A binder for this site has to cover aromatic side chains and a glycine-rich helix while also satisfying nearby polar groups, including the backbone along the edge of a strand. The target is the N-terminal domain of initiation factor eIF-2B alpha subunit 1 from Sulfurihydrogenibium, and the binder is an 80-residue minibinder.

Target sequence: MSIKTHNKINPKFSGEVIELTEGKTATIKLETNEDMLADDKGLIHGGFIFSAADYCAMVTINHPNVVLGSAEVKFIKPLKIGETAFFKSEVLSTEGKKVLVKVDGFKNEDKFFEGTFKCYVLDKHVLEQ

Starting binder: GSSDDDKLIELFMAGEAFDIIADAYVNSKDPEVRAVAARYMNQFLEAMRNGGTLKFDFMKDMSKEDMKLLAKYYLKRQAQ

All structures and effects on binding here are computed predictions, not measurements. Each variant is built on and compared with the reference, the best design so far, which at first is the starting binder.

## Variant 1: F18Y

F18Y is predicted to diminish binding sharply. Phe18, in the binder's second helix, lies against target Gly47, Phe50 and Ser51. Tyrosine loses Gly47, and hydrogen bonds to target His45 and Phe75 disappear elsewhere. The added hydroxyl probably fits poorly here and shifts the binder.

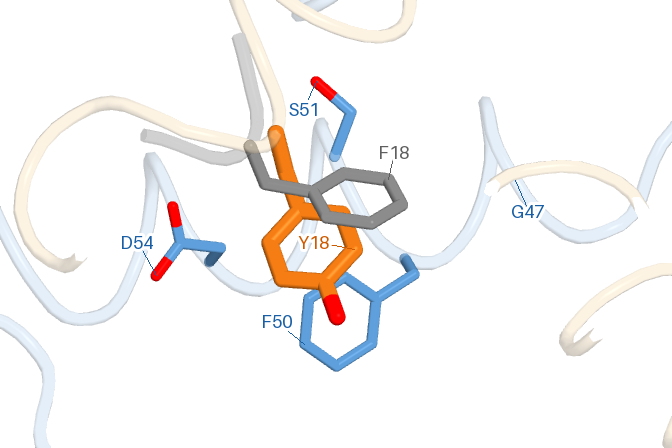
F18Y beside target Gly47, Phe50 and Ser51, with the old side chain gray, the new one orange and target residues blue. In every panel, a dashed line is a polar contact in that particular model; the text goes by what most predictions agree on, which may be fewer bonds.

## Variant 2: L45P

With L45P, predicted affinity is far lower. Leu45, in the binder's third helix, rests on target Ala38 and His45. The proline variant cannot be placed reliably, so its contacts are unknown. Proline lacks a backbone NH and may disrupt the helix.

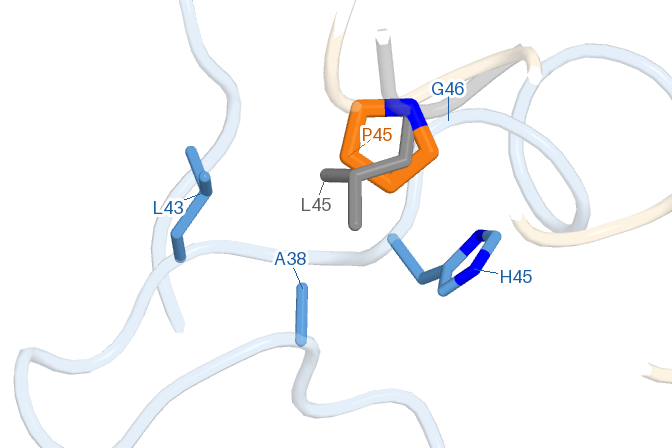
L45P with target Ala38, Leu43 and His45.

## Variant 3: R49T

R49T scores about level with the reference. Binder Arg49 only grazes target Ala38, Asp39 and Leu43, and threonine just brushes Leu43, so there seems little to lose. Arginine stays.

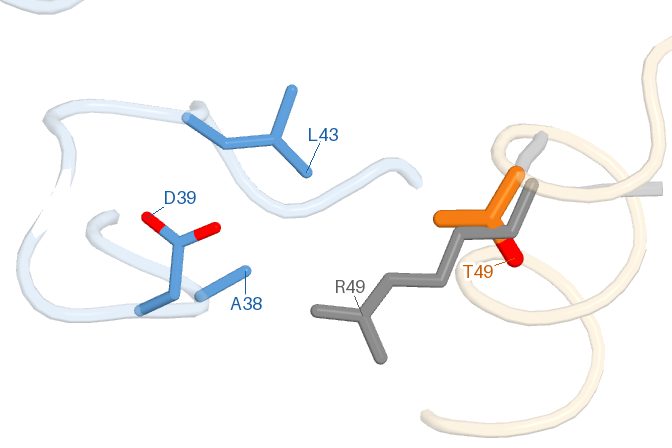
R49T near target Ala38, Asp39 and Leu43.

## Variant 4: E10D

E10D leaves predicted affinity essentially unchanged and is not kept. From the binder's first helix, either side chain reaches target Val126, so the shorter acid preserves both charge and contact.

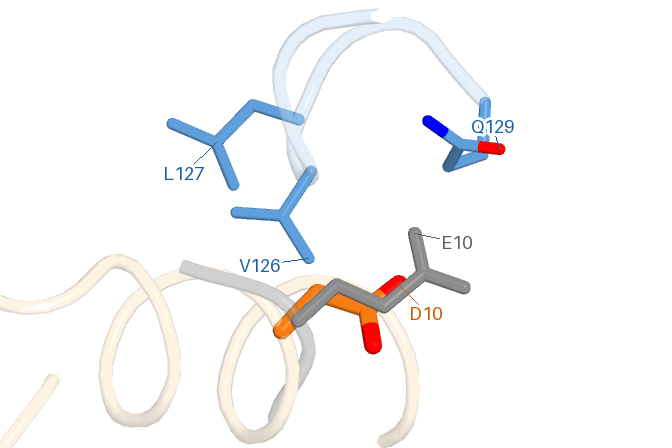
E10D beside target Val126 and Leu127.

## Variant 5: N42Y

The N42Y variant is expected to be a weaker binder. Asn42, in the binder's third helix, hydrogen-bonds to target His45, which tyrosine hardly contacts. Binder Leu45 also loses target Ala38. The bulky ring may be awkward to accommodate here.

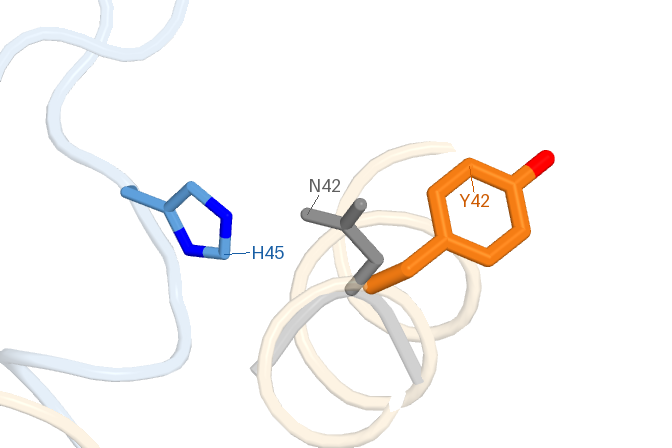
N42Y next to target His45.

## Variant 6: G15A+D19Q

Together, G15A+D19Q are predicted to stabilize the complex, and both enter the reference. The backbone of binder Gly15 hydrogen-bonds to target His6, whereas alanine has no consistent partner. In the binder's second helix, Gln19 keeps aspartate's contact with target Ile9 but trades a hydrogen bond to Ser14 for bonds to Asp54 and Ser51, including the latter's backbone.

A longer, neutral amide plausibly suits the neighborhood of an acid better than another carboxylate does. Neither mutation is tested alone, however, so the credit belongs to the pair.

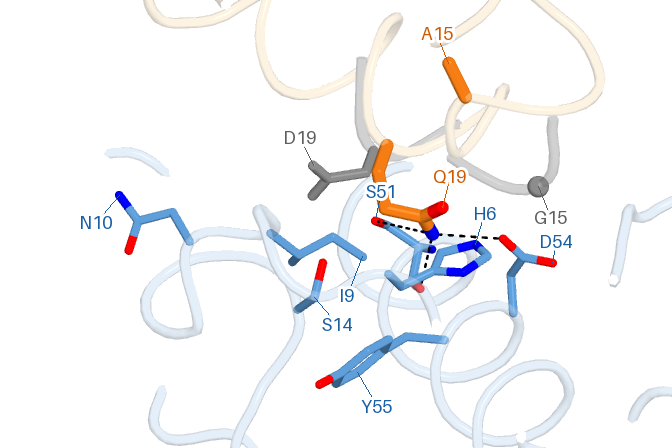
G15A+D19Q among target His6, Ile9, Ser14, Ser51 and Asp54.

## Variant 7: Y25L

Y25L scores below the new reference. Tyr25, in the binder's second helix, lies against target His45 and Phe48. Leucine makes no lasting contact, and binder Asn42 loses its bond to His45. Spanning these target rings may take the reach and flat face of an aromatic side chain.

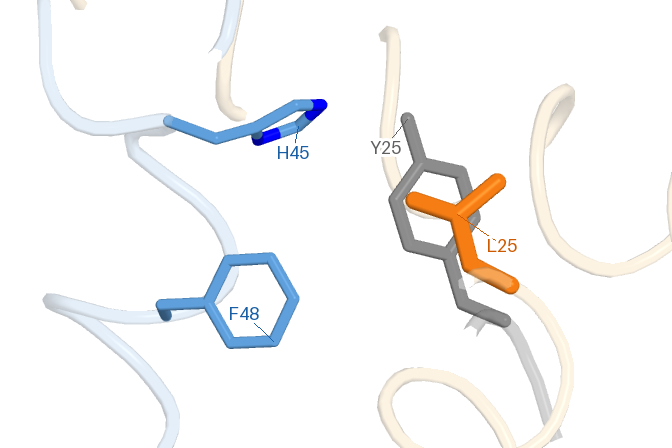
Y25L with target His45 and Phe48.

## Variant 8: F58D

F58D is predicted to destabilize the complex severely. Phe58, just past the binder's strand, touches target Leu68 and makes a backbone hydrogen bond with Gly69. Aspartate keeps the bond but loses the packing, and binder Phe18 shifts from target Gly47 and Ser51 toward Leu68. A small, charged group appears to be poor cover for this nonpolar surface.

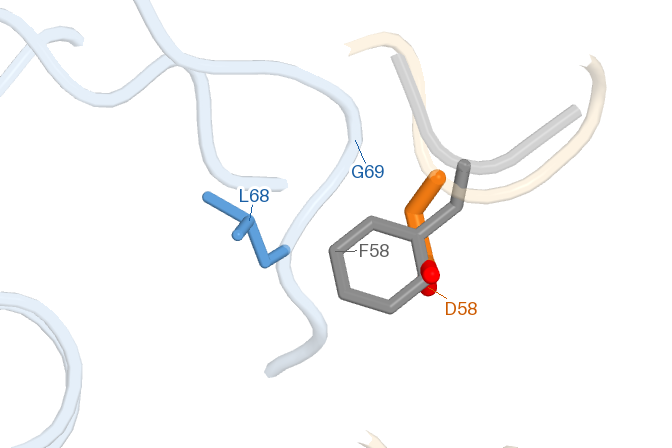
F58D beside target Leu68 and Gly69.

## Variant 9: F56M

Predicted affinity is lower with F56M. In the binder's strand, both residues pair through their backbone with target Ala71, so the local contact does not explain the drop. Nearby, some new packing appears, but binder Gly52 loses its backbone bond to target Phe75. The ring may help hold the strand in position.

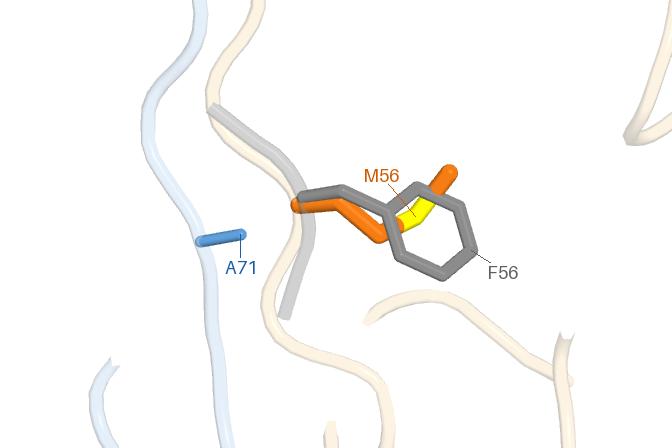
F56M next to target Ala71.

## Variant 10: F44M+Q78Y

F44M+Q78Y scores much like the reference, and neither mutation is retained. Met44, in the binder's third helix, covers target Gly46, Gly47, Phe50 and Phe75 as phenylalanine does. Tyr78, in the fourth helix, settles against target Lys8, which glutamine only skims, while binder Gly52 loses its bond to target Phe75. The mutations could each be neutral or could offset one another.

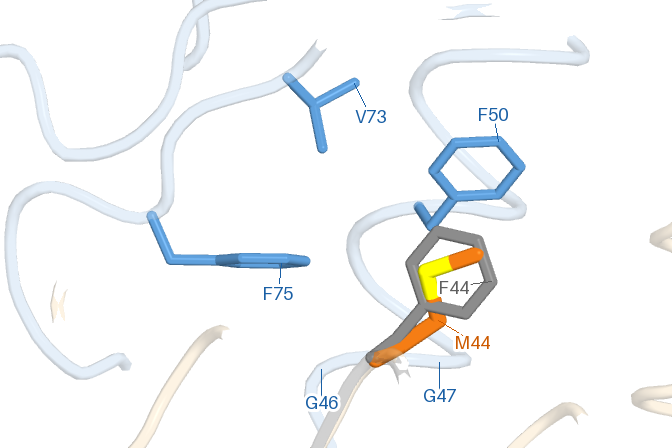
F44M among target Gly46, Gly47, Phe50 and Phe75.

## Variant 11: N42H

N42H has no appreciable effect on predicted binding, so asparagine remains. Like tyrosine, histidine gives up the hydrogen bond to target His45, and binder Leu45 again loses target Ala38. Those losses alone therefore seem insufficient to explain N42Y, for which greater bulk is a likelier cause.

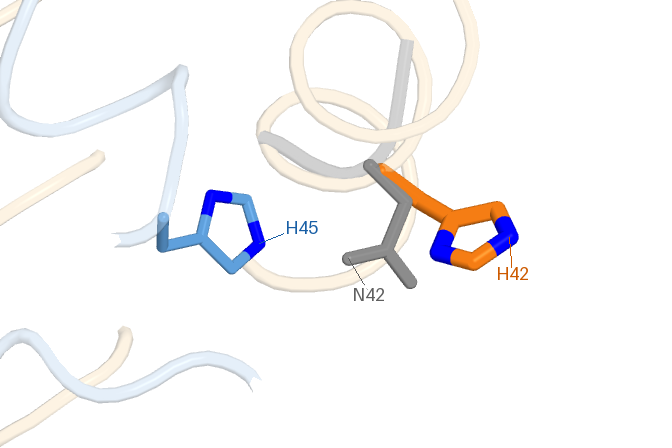
N42H beside target His45.

## Variant 12: M48Q

M48Q is predicted to boost binding and joins the reference. Met48, in the binder's third helix, contacts target Leu43, His45, Gly46 and Phe75. Glutamine keeps all but His45 and hydrogen-bonds to the backbone of target Ile44 and Gly46. Binder Arg49 also gains a salt bridge with target Asp39. Glutamine probably fills a similar space while satisfying backbone groups that methionine cannot.

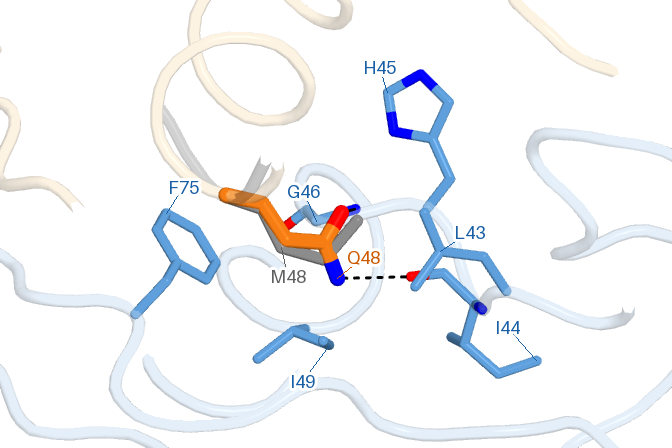
M48Q among target Leu43, Ile44, Gly46 and Phe75.

## Variant 13: A14K

The A14K variant is expected to be a stronger binder and becomes the reference. Ala14, in the binder's first helix, touches only target Val126. Lysine also reaches target Asn65, Val67, Leu122 and His125, and hydrogen-bonds to the backbone of Lys124. Its long hydrocarbon stem and terminal amine seem suited to this mixed surface.

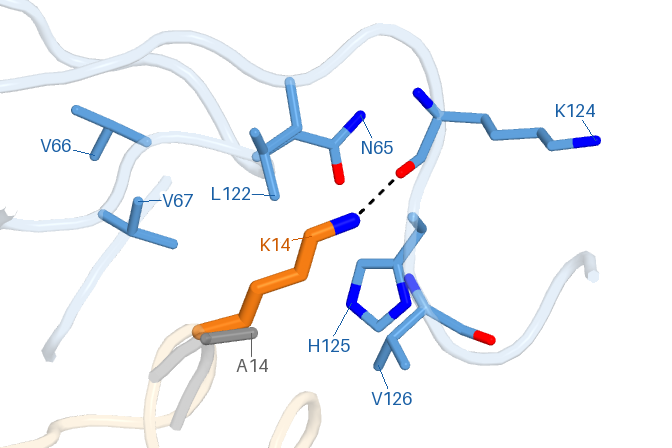
A14K with target Asn65, Val67, Leu122, Lys124, His125 and Val126.

## Variant 14: R49M

Predicted affinity holds roughly steady with R49M, which is not adopted. Binder Arg49 now forms a salt bridge with target Asp39, whereas methionine merely brushes Leu43. Elsewhere, binder Lys14 gains a hydrogen bond to target Asn65. The bridge may be worth little, or its loss may be compensated.

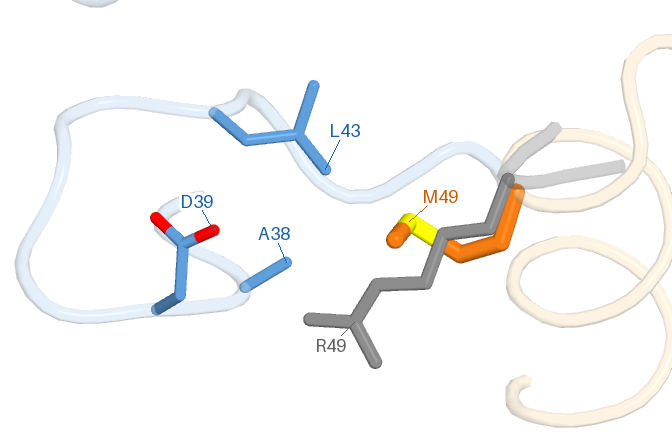
R49M near target Ala38, Asp39 and Leu43.

## Variant 15: E16G

E16G scores above the reference and is carried forward. Glu16, in the loop after the binder's first helix, contacts target His6, Lys8 and Ile9 and hydrogen-bonds to the backbone of Lys8 and Ile9. Glycine only grazes His6, while binder Lys14 gains a bond to target Asn65.

That bond also appears with R49M, without benefit, so the contacts do not explain the gain. Glycine may let the loop turn with less strain.

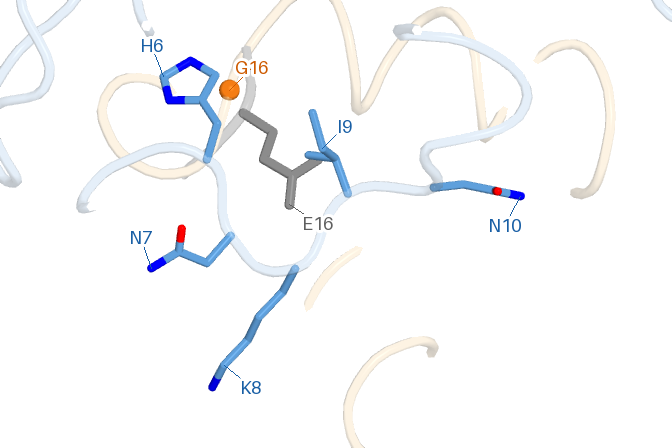
E16G beside target His6, Lys8 and Ile9.

## Variant 16: A22T+L45D

A22T+L45D is predicted to bind about as well as the reference and is not kept. Binder Thr22 meets target Phe48 as alanine does, and binder Asp45 keeps target His45 but loses Ala38. Binder Gln48 swaps its bond to the backbone of target Gly46 for one to Leu79. Since leucine is replaceable in this pairing, the L45P penalty more likely reflects proline's effect on the backbone.

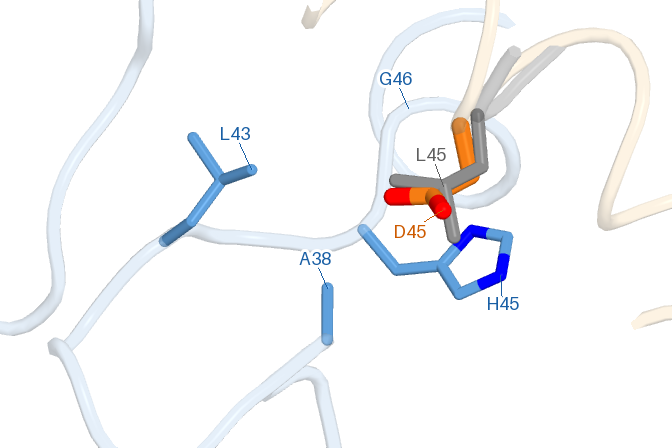
L45D with target Ala38, Leu43 and His45.

## The resulting design

The best design overall is variant 15, which carries A14K+G15A+E16G+D19Q+M48Q. It scores far above the starting binder, and its interface is predicted with confidence.

Final binder: GSSDDDKLIELFMKAGAFQIIADAYVNSKDPEVRAVAARYMNQFLEAQRNGGTLKFDFMKDMSKEDMKLLAKYYLKRQAQ

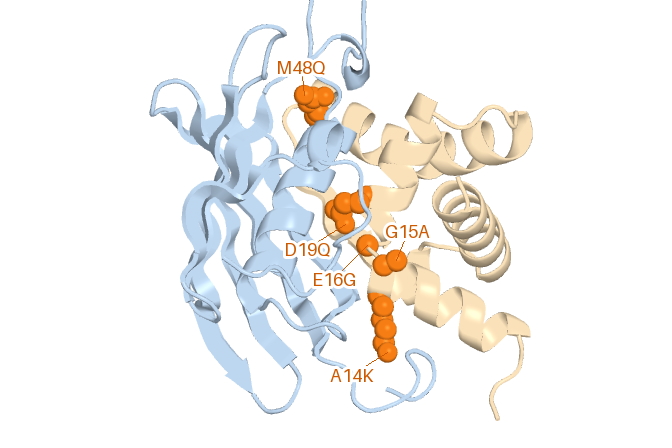
The final complex, with the target pale blue, the binder pale orange and side chains that differ from the start as orange spheres.

The predictions favor a binder built around aromatic side chains: Phe18 against target Gly47, Phe50 and Ser51, Tyr25 across target His45 and Phe48, and Phe58 on target Leu68. They also prefer phenylalanine to methionine at binder position 56, in the strand that pairs with the target's edge.

Around this core, they favor long side chains that both pack and hydrogen-bond. Binder Gln48 reaches the target backbone at Ile44 and Gly46, and binder Lys14 engages target Asn65 and Val67 in the final model. Binder Gln19, tested only alongside Ala15, bonds to target Ser51 and Asp54. Glycine is preferred to glutamate at binder position 16, while positions 10 and 49 tolerate the replacements tried.

The binder changes to avoid, by these predictions, are a ring hydroxyl at 18, proline in the helix at 45, a side chain as bulky as tyrosine at 42, and loss of the aromatic rings at 25, 56 and 58.